The target is a gamma-glutamylcyclotransferase family protein from Halteria grandinella.

Target sequence: MEHNRLFCLGTLMQGFQNHYKLGIKDQKFLGRAETLALGSMFCNIITKVSFRYEPKYPIKGEIYEVDPVLMGELDAFEQAEGYEREEIEVQMVENGEIVKVFVYTYNHMTPELRGTMAEETSGDFREYAKGESEENRAKLYQ

Starting binder sequence: MEELLKKLKEPETEEELRDFLFDEFQDIIEGVEDNELYQELEKMYDELFEEFKDLDFDEQKELIKEFFEEVEEKIEEFEEEEAKKAQ

The two are predicted to dock like this:
């Protein structure tokens, strides 16, 4: 664990509220990537991704090199909401390189919770955002 | 570009304009594989919003038009430089 690469797959990505509110905007962008492992993505403004619950498609996202202080703050924030930090491999869009990254996953999906969310089978939160209502989009943007 | 500018006439509210901007920009950057170009375009997008919030609707539309013209120019410049490297 000698890296601070964070794979952002939801509202931490460029253009979305938490990218700016939580300070990802000030971190070093390393590139876009998608996961080698198959996962599932469920969205209701926030995103819940799991590589254990109904894994069916790659997940797309953005990689940032994040300061250790910010990583610790993100750990506390995400763990309070039931997310876990995992290490996974992703393939870089630019050059096809496989790199190890940390990602926050939600592995406690239930049929009831799933029923309150939209599944984004493209694995791409930006596609989810394009499909949202005008009212909900206002809650996503910076 | 001509089709994008025609579509820019359709939004009637700031919310519709924001959605238009997001959708059209995402379609463009989805096809950008080079990280340096991608980040440069995303930085231009972020800087747009620093001005956007202080403008009225007609000014916002003009800013978006100028933004997409600059994006097109930046991509064309990048493609020309890559073609030179391949020679």
């Amino acid at each position: 664990m000698e890296h601070n690469r964070l794979f952002c797959l939801g509202t931490l990505m460029q253009g979305f509220q938490n990218h700016y509110k939580l300070g990802i905007k000030d971190q070093k962008f390393l590139g876009r990537a998608e996961t080698l492992a198959l996962g599932s993505m469920f969205c209701n403004i926030i995103t819940k991704v799991s590589f254990r619950y109904e894994p069916k498609y790659p997940i797309k996202g953005e990689i940032y090199e994040v300061d250790p202080v910010l990583m610790g703050e993100l750990d506390a924030f995400e763990q309070a909401e039931g997310y876990e930090r995992e290490e996974i491999e992703v393939q870089m869009v630019e050059n096809g390189e496989i790199v190890k990254v940390f990602v926050y996953t939600y592995n406690h999906m239930t049929p009831e919770l799933r029923g309150t969310m939209a599944e984004e089978t493209s694995g791409d939160f930006r596609e989810y955002a394009k499909g949202e209502s005008e009212e909900n989009r206002a809650k996503l943007y910076q | 570009m001509e089709e994008l500018l025609k579509k820019l006439k359709e939004p009637e509210t700031e919310e519709e304009l924001r959605d238009f901007l997001f959708d059209e920009f995402q379609d463009i950057i989805e096809g950008v594989e080079d990280n340096e170009l991608y980040q440069e375009l995303e930085k231009m997008y972020d800087e747009l919003f620093e001005e956007f919030k202080d403008l009225d609707f007609d000014e916002q539309k003009e800013l978006i038009k100028e933004f997409f013209e600059e994006v097109e120019e930046k991509i064309e410049e990048f493609e020309e430089e890559e073609a030179k490297k391949a020679q």

All structures here, and all judgments of whether a change helps, harms or preserves binding, are computed rather than measured.

## Candidate 1

The first candidate is Glu16Asp + Arg18Tyr + Phe22Trp + Glu36Asp. Binder Glu16 lies by target Glu134, Arg18 and Phe22 rest on target Tyr141, and Glu36 grazes target Glu94. Incorporating these substitutions is predicted to reduce affinity sharply. No reliable pose emerges to explain why, though tryptophan may be too bulky where Phe22 also meets target Phe16, Ala129 and Lys130. The starting binder remains the working design.

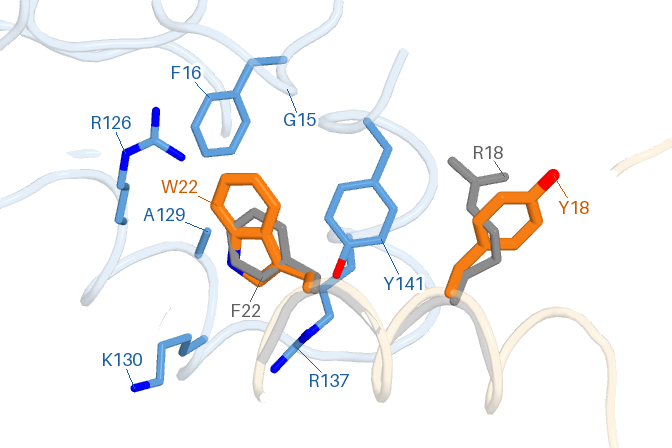
Phe22Trp and Arg18Tyr overlaid on the earlier pose, with old side chains gray, new ones orange, and target residues, including Phe16 and Tyr141, blue. Only one of the repeated predictions is pictured each time, with dashes for its possible hydrogen bonds; only those that persist from model to model count as bonds in the text.

## Candidate 2

Next is Asp34Asn + Asn35Met + Asp46Glu. Binder Asp34 sits near target Glu94, Asn35 hydrogen-bonds to target Glu94 and Leu30, and Asp46 to target Tyr20. In the prediction, this variant behaves as a badly compromised binder, with no dependable placement. Methionine cannot replace asparagine's polar bonds, which may contribute.

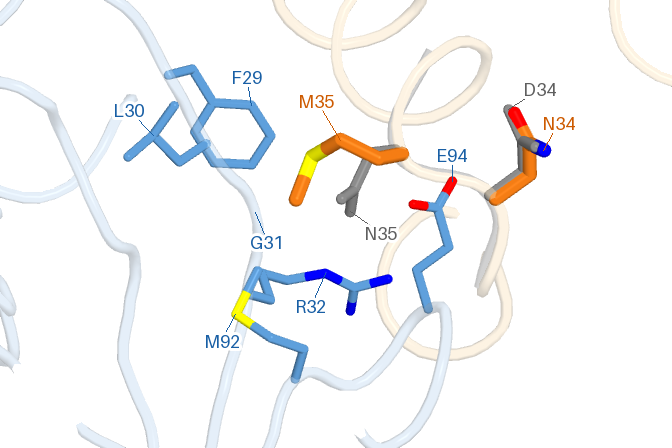
Asn35Met and Asp34Asn overlaid on the earlier pose, near target Leu30 and Glu94.

## Candidate 3

Glu16Lys + Asp19Pro + Phe22Gln + Tyr38Ser changes residues that touch target Glu134, Arg137, Phe16 and Phe29, respectively. In terms of binding, the result is expected to be far inferior to the working design. Lys16 gains a salt bridge to target Glu134, but Gln22 and Ser38 give up much of the packing their aromatic predecessors supplied. Proline probably also strains the binder's second helix.

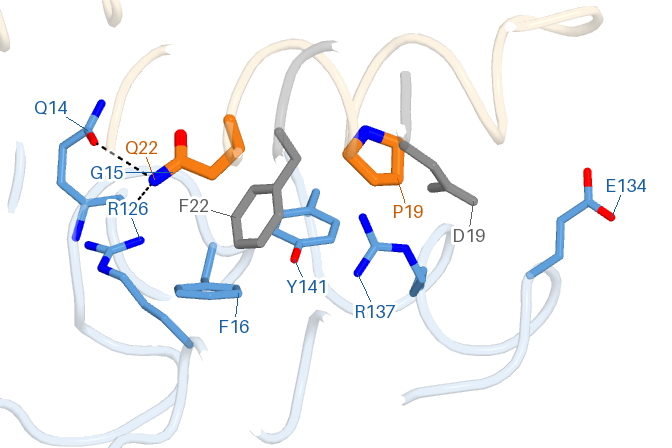
Phe22Gln and Asp19Pro beside target Gln14, Arg137 and Tyr141.

## Candidate 4

Now comes Asp19Phe + Phe22Val + Glu30Asp + Asn35Thr. Binder Asp19 pairs with target Arg137 but lies near the target's acidic Glu134. Phe22, Glu30 and Asn35 face target Tyr141, Glu127 and Glu94, respectively. The model suggests that these substitutions leave affinity higher than before, and this becomes the working design.

Phe19 spreads across target Glu134, Arg137, Ala138 and Tyr141, while the smaller Val22 retains only the Tyr141 contact. Thr35 keeps the bonds to target Glu94 and leans on target Phe29, and Asp30 still faces a like charge. Replacing a repelled acid with a well-packed ring plausibly helps, although no substitution is tested alone.

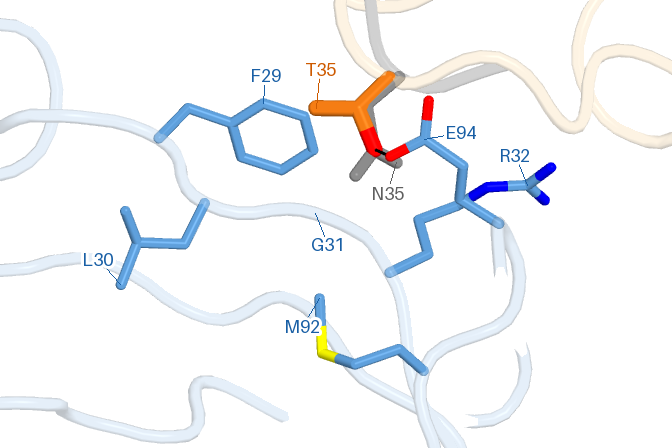
Asn35Thr among target Phe29, Leu30 and Glu94.

## Candidate 5

In Glu15Lys + Arg18Tyr + Tyr38His + Asp46Leu, the outgoing Glu15 neighbors target Glu134, Arg18 bonds to the target's C-terminal backbone, and Tyr38 covers target Phe29 and Arg32. Asp46 hydrogen-bonds to target Gln14, Tyr20 and Gln142. After these substitutions, the binder is predicted to hold on far more loosely than the working design. Its pose is uncertain, but leucine's inability to make Asp46's hydrogen bonds is one possible cost.

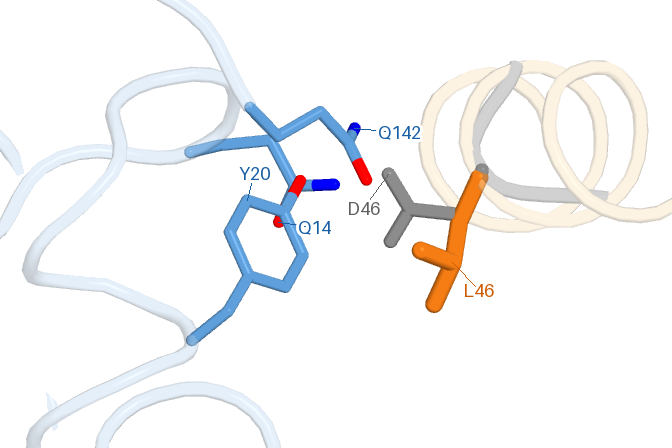
Asp46Leu overlaid on the earlier pose, near target Gln14, Tyr20 and Gln142.

## Candidate 6

Arg18Ser + Phe19Asp + Val32Tyr + Gln39Ile alters Arg18 and Phe19 beside target Tyr141, Val32, whose backbone bonds to target Arg32, and Gln39 against target Phe29. Incorporating this set is expected to cut affinity severely. No trustworthy complex results, but returning an acid to the neighborhood of target Glu134, at the expense of a ring, is a likely contributor.

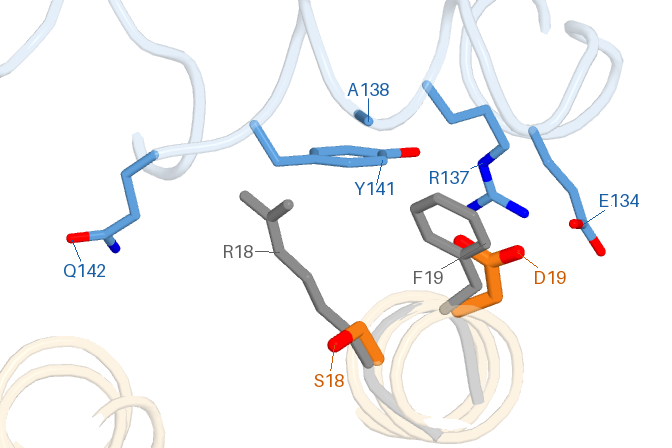
Phe19Asp and Arg18Ser overlaid on the earlier pose, near target Glu134, Arg137 and Tyr141.

## Candidate 7

This candidate is Glu16Lys + Ile29Val + Glu42Gly. Binder Glu16 faces target Glu134, Ile29's backbone bonds to target Arg32, and Glu42 touches target Gln14 near target Glu62. The variant behaves as an improved binder in the model and becomes the working design.

Lys16 turns repulsion into a salt bridge with target Glu134. Gly42 removes another like-charge pairing and bonds through its backbone to target Gln14, while Val29 preserves the old backbone contact. Better charge matching is a reasonable explanation, though Lys16 was not enough to rescue candidate 3.

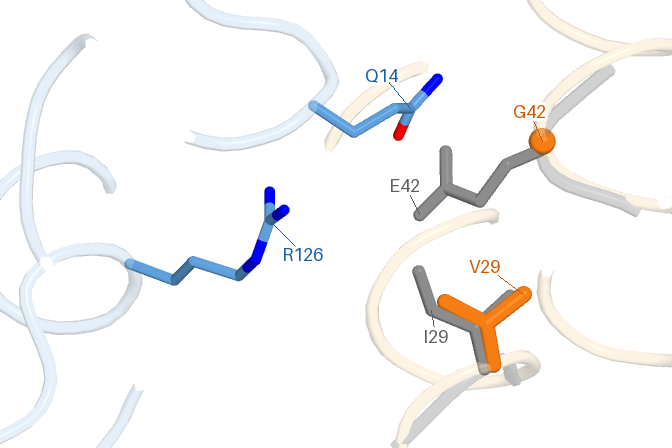
Glu42Gly and Ile29Val with target Gln14 and Arg126.

## Candidate 8

Val22Asp + Thr35Tyr + Gly42Thr + Asp46His replaces residues touching target Tyr141, Glu94, Gln14 and Tyr20, respectively. In predicted binding, it is far inferior to the working design, and its placement is unresolved. Tyrosine may crowd the spot where Thr35 nestles against target Phe29 and Gly31, and Asp22 puts charge into a nonpolar contact.

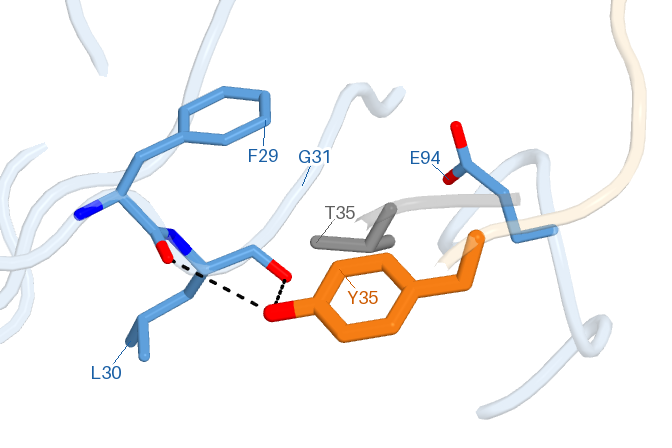
Thr35Tyr beside target Phe29, Gly31 and Glu94.

## Candidate 9

Val22Leu + Val29Tyr + Thr35Trp + Phe49Thr changes the binder's contacts with target Tyr141, Arg32, Glu94 and Gln142, in that order. The model suggests that affinity ends up much lower than before. Without a credible pose the cause stays open, but large rings at binder positions 29 and 35 may not fit where small branched residues did.

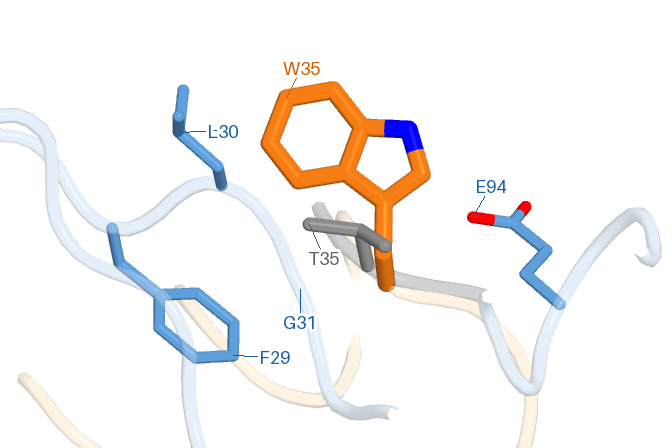
Thr35Trp beside target Phe29, Gly31 and Glu94.

## Candidate 10

Next is Arg18Leu + Gln26Asp + Asp34Ser + Glu69Ile. Binder Arg18 bonds to the backbone of target Gln142, Gln26 rests on target Arg126, Asp34 neighbors target Glu94, and Glu69 has no lasting contact. After these substitutions, the binder is predicted to hold on about as tightly as the working design, which is retained. Asp26 forms a salt bridge with target Arg126 and Leu18 settles on target Tyr141, perhaps offsetting the lost backbone bond.

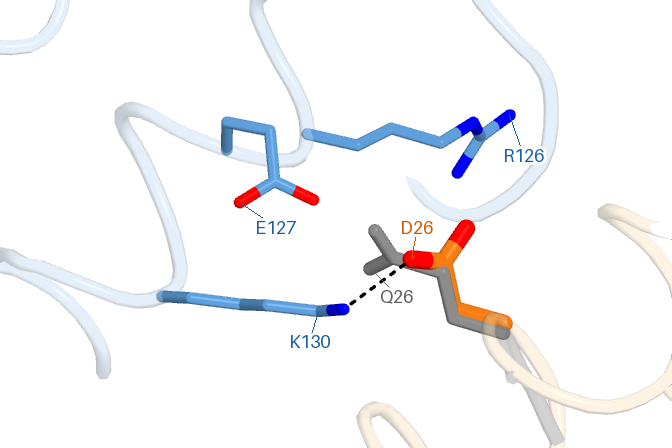
Gln26Asp near target Arg126, Glu127 and Lys130.

## Candidate 11

In Asp23Glu + Tyr38Phe + Tyr45His, the outgoing Asp23 pairs with target Arg137, Tyr38 covers target Phe29 and Arg32, and Tyr45 brushes target Gln14. Incorporating these changes is predicted to leave affinity essentially unaltered, and they are not carried forward. Glu23 keeps the salt bridge and Phe38 the packing, suggesting that the ring matters more than its hydroxyl. New hydrogen bonds to target Tyr141 and Gln14 bring no evident net gain.

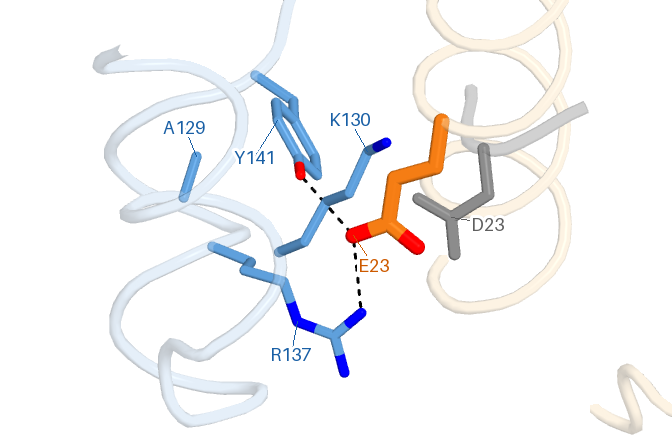
Asp23Glu among target Lys130, Arg137 and Tyr141.

## Candidate 12

Arg18Glu + Asp34Ser + Gln39Ile + Asp46Thr alters residues facing target Gln142, Glu94, Phe29 and Tyr20, respectively. The variant is modelled as a severely compromised binder with no convincing pose. Ser34 was tolerated in candidate 10, so suspicion falls on the other substitutions, including the loss of Asp46's hydrogen-bonding carboxylate.

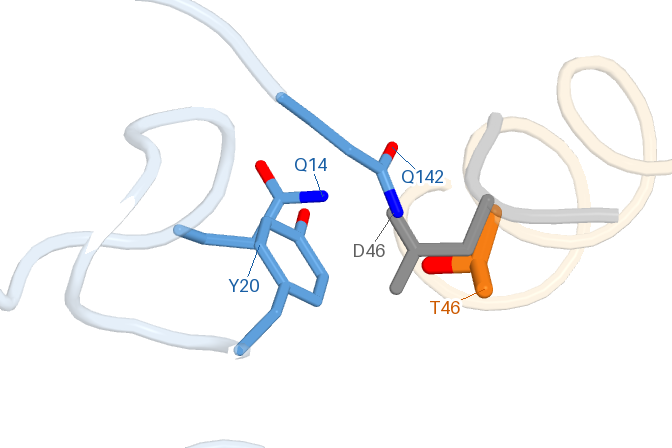
Asp46Thr overlaid on the earlier pose, near target Gln14, Tyr20 and Gln142.

## Candidate 13

Val22Phe + Val29His + Gln39Ile changes residues that meet target Tyr141, Arg32 and Phe29, respectively. In terms of binding, the candidate is predicted to fall far short of the working design. Phe22 reaches target Gly15 and Phe16, and Ile39 still touches target Phe29. However, His29 loses the backbone bond to target Arg32, and binder Lys16 loses its salt bridge. The bulkier residues may shift how the second helix sits.

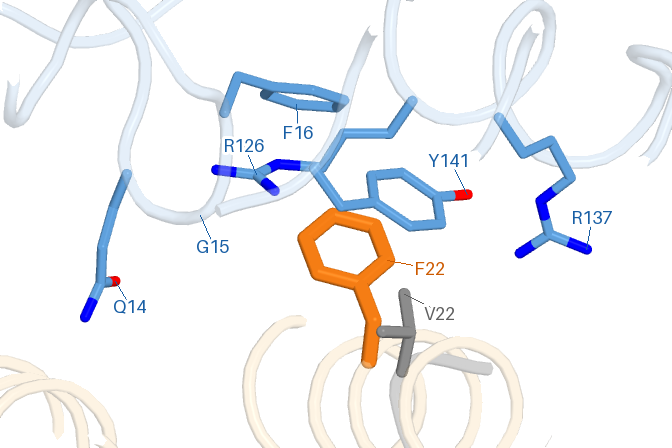
Val22Phe near target Gly15, Phe16 and Tyr141.

## Candidate 14

This time the set is Phe19Tyr + Val22Thr + Asp30Asn + Asp46Asn. Binder Phe19 and Val22 share target Tyr141, Asp30's backbone bonds to target Arg32, and Asp46 bonds to target Gln14 and Tyr20. The model suggests that affinity drops steeply. Tyr19 bonds to the backbone of target Glu134 but leaves target Arg137 and Tyr141, while Asn46 trades its bonding partners for target Gln142. Either shift could matter, whereas Thr22 and Asn30 keep their main contacts.

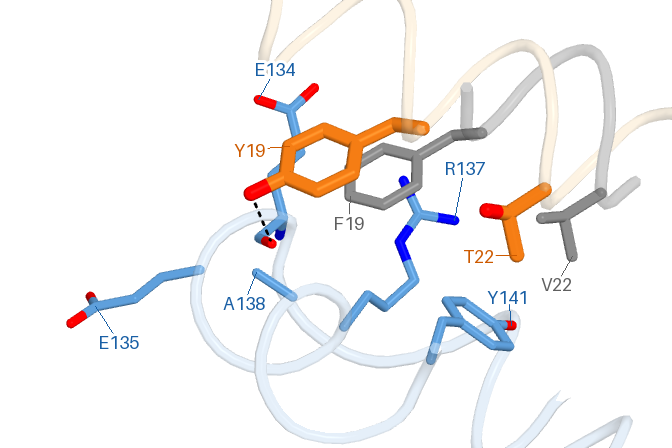
Phe19Tyr and Val22Thr against target Glu134, Ala138 and Tyr141.

## Candidate 15

Val22Phe + Gln26Glu + Thr35Lys + Tyr38Met replaces partners of target Tyr141, Arg126, Glu94 and Arg32, in that order. Afterward, the binder is expected to hold on much more loosely than the working design. Glu26 gains a salt bridge to target Arg126 and Phe22 packs more widely, but Lys35 lacks threonine's side-chain bond to target Glu94, and Met38 misses target Arg32. Those losses may outweigh the gains.

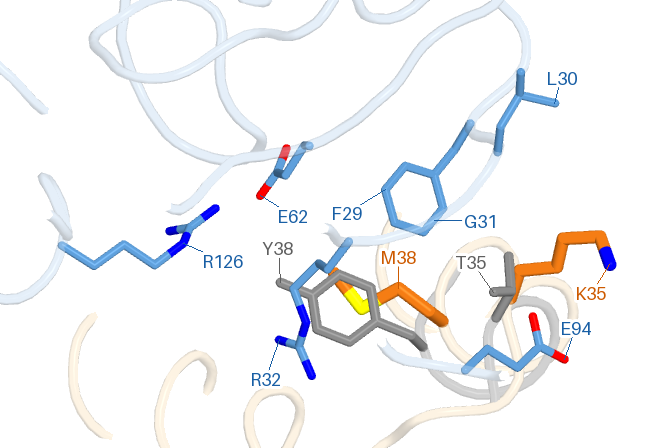
Thr35Lys and Tyr38Met around target Phe29, Arg32 and Glu94.

## Candidate 16

Glu15Phe + Gln26Leu + Glu33Phe + Asp46Glu changes residues beside target Glu134, Arg126, Val93 and Tyr20, respectively. Incorporating them is predicted to weaken binding greatly. Phe15, Leu26 and Phe33 rest on target Ala138, Phe16 and Val93. Glu46 pairs with target Lys25 instead of bonding to target Gln14 and Tyr20, and binder Lys16's salt bridge disappears. The added nonpolar contact apparently cannot compensate.

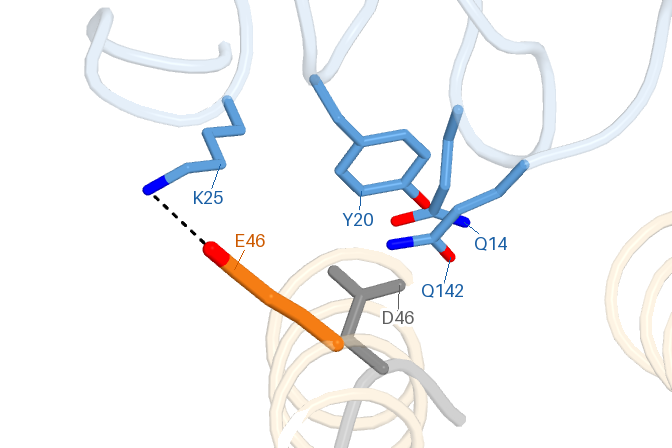
Asp46Glu with target Gln14, Tyr20 and Lys25.

## Candidate 17

Glu33Gly + Asp34Tyr + Gly42Ala + Asp46Glu replaces loop residues by target Val93 and Glu94, and helix residues bonded to target Gln14 and Tyr20. The variant behaves in the model as a binder equivalent to the working design, which stays in place. The new loop residues only skim the target, and Ala42 touches target Gln14. Here Glu46 keeps the bonds to target Gln14 and Tyr20, suggesting that glutamate can serve when those survive.

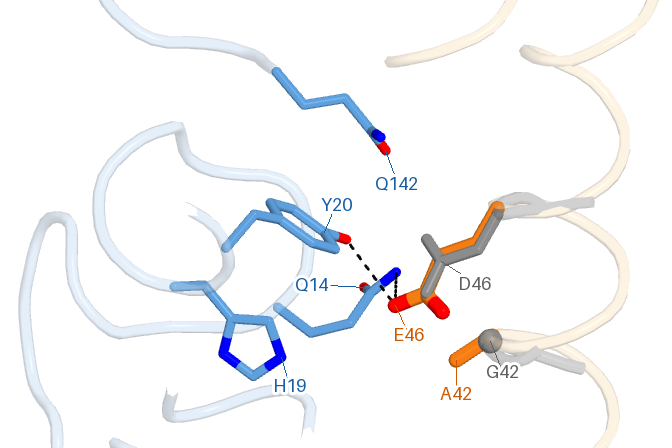
Asp46Glu and Gly42Ala near target Gln14 and Tyr20.

## Candidate 18

In Pro11Ala + Arg18Phe + Leu21Phe + Glu76Lys, only the outgoing Arg18 makes a steady contact, with the backbone of target Gln142. In predicted binding, the candidate is on par with the working design and is not adopted. Phe18 lies against target Tyr141, as Leu18 did, so packing seems able to stand in for that hydrogen bond. The other new residues have no lasting target contact.

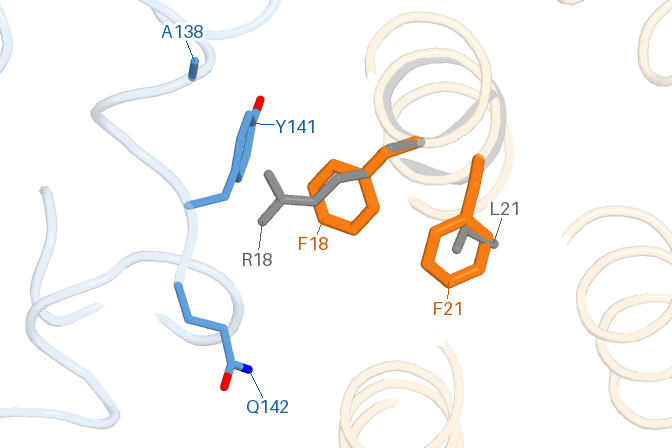
Arg18Phe and Leu21Phe with target Ala138, Tyr141 and Gln142.

## What this target wants

The best design is candidate 7, predicted to bind far better than the start. It carries Asp19Phe + Phe22Val + Glu30Asp + Asn35Thr from candidate 4, together with Glu16Lys + Ile29Val + Glu42Gly.

Final binder sequence: MEELLKKLKEPETEEKLRFFLVDEFQDIVDGVEDTELYQELGKMYDELFEEFKDLDFDEQKELIKEFFEEVEEKIEEFEEEEAKKAQ

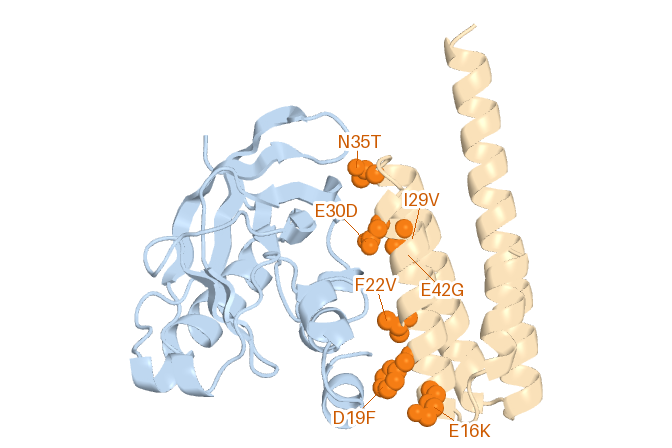
The final complex, with the target pale blue, the binder pale orange, and side chains that differ from the start as orange spheres.

Because substitutions always came in groups, preferences at single positions are inferences. On the binder's second helix, the predictions favor phenylalanine at 19 against the target's Glu134 to Tyr141 stretch, with a compact valine at 22 beside it. They also favor matched charges: lysine at 16 for target Glu134, and acids at 23 and 27 for target Arg137 and Lys130.

Further along, the favored binder offers backbone bonds from 29, 30 and 32 to target Arg32, a small polar residue at 35 for target Glu94, and phenylalanine or tyrosine at 38 over target Phe29. Position 42 is small and uncharged, and an acid at 46 bonds to target Gln14 and Tyr20. Binder positions 18, 33 and 34 appear more forgiving.

The predictions argue against bulky residues at 29 and 35, losing the ring at 19 or 38, and neutralizing 46. A new salt bridge or nonpolar patch seems worth little if it displaces these contacts.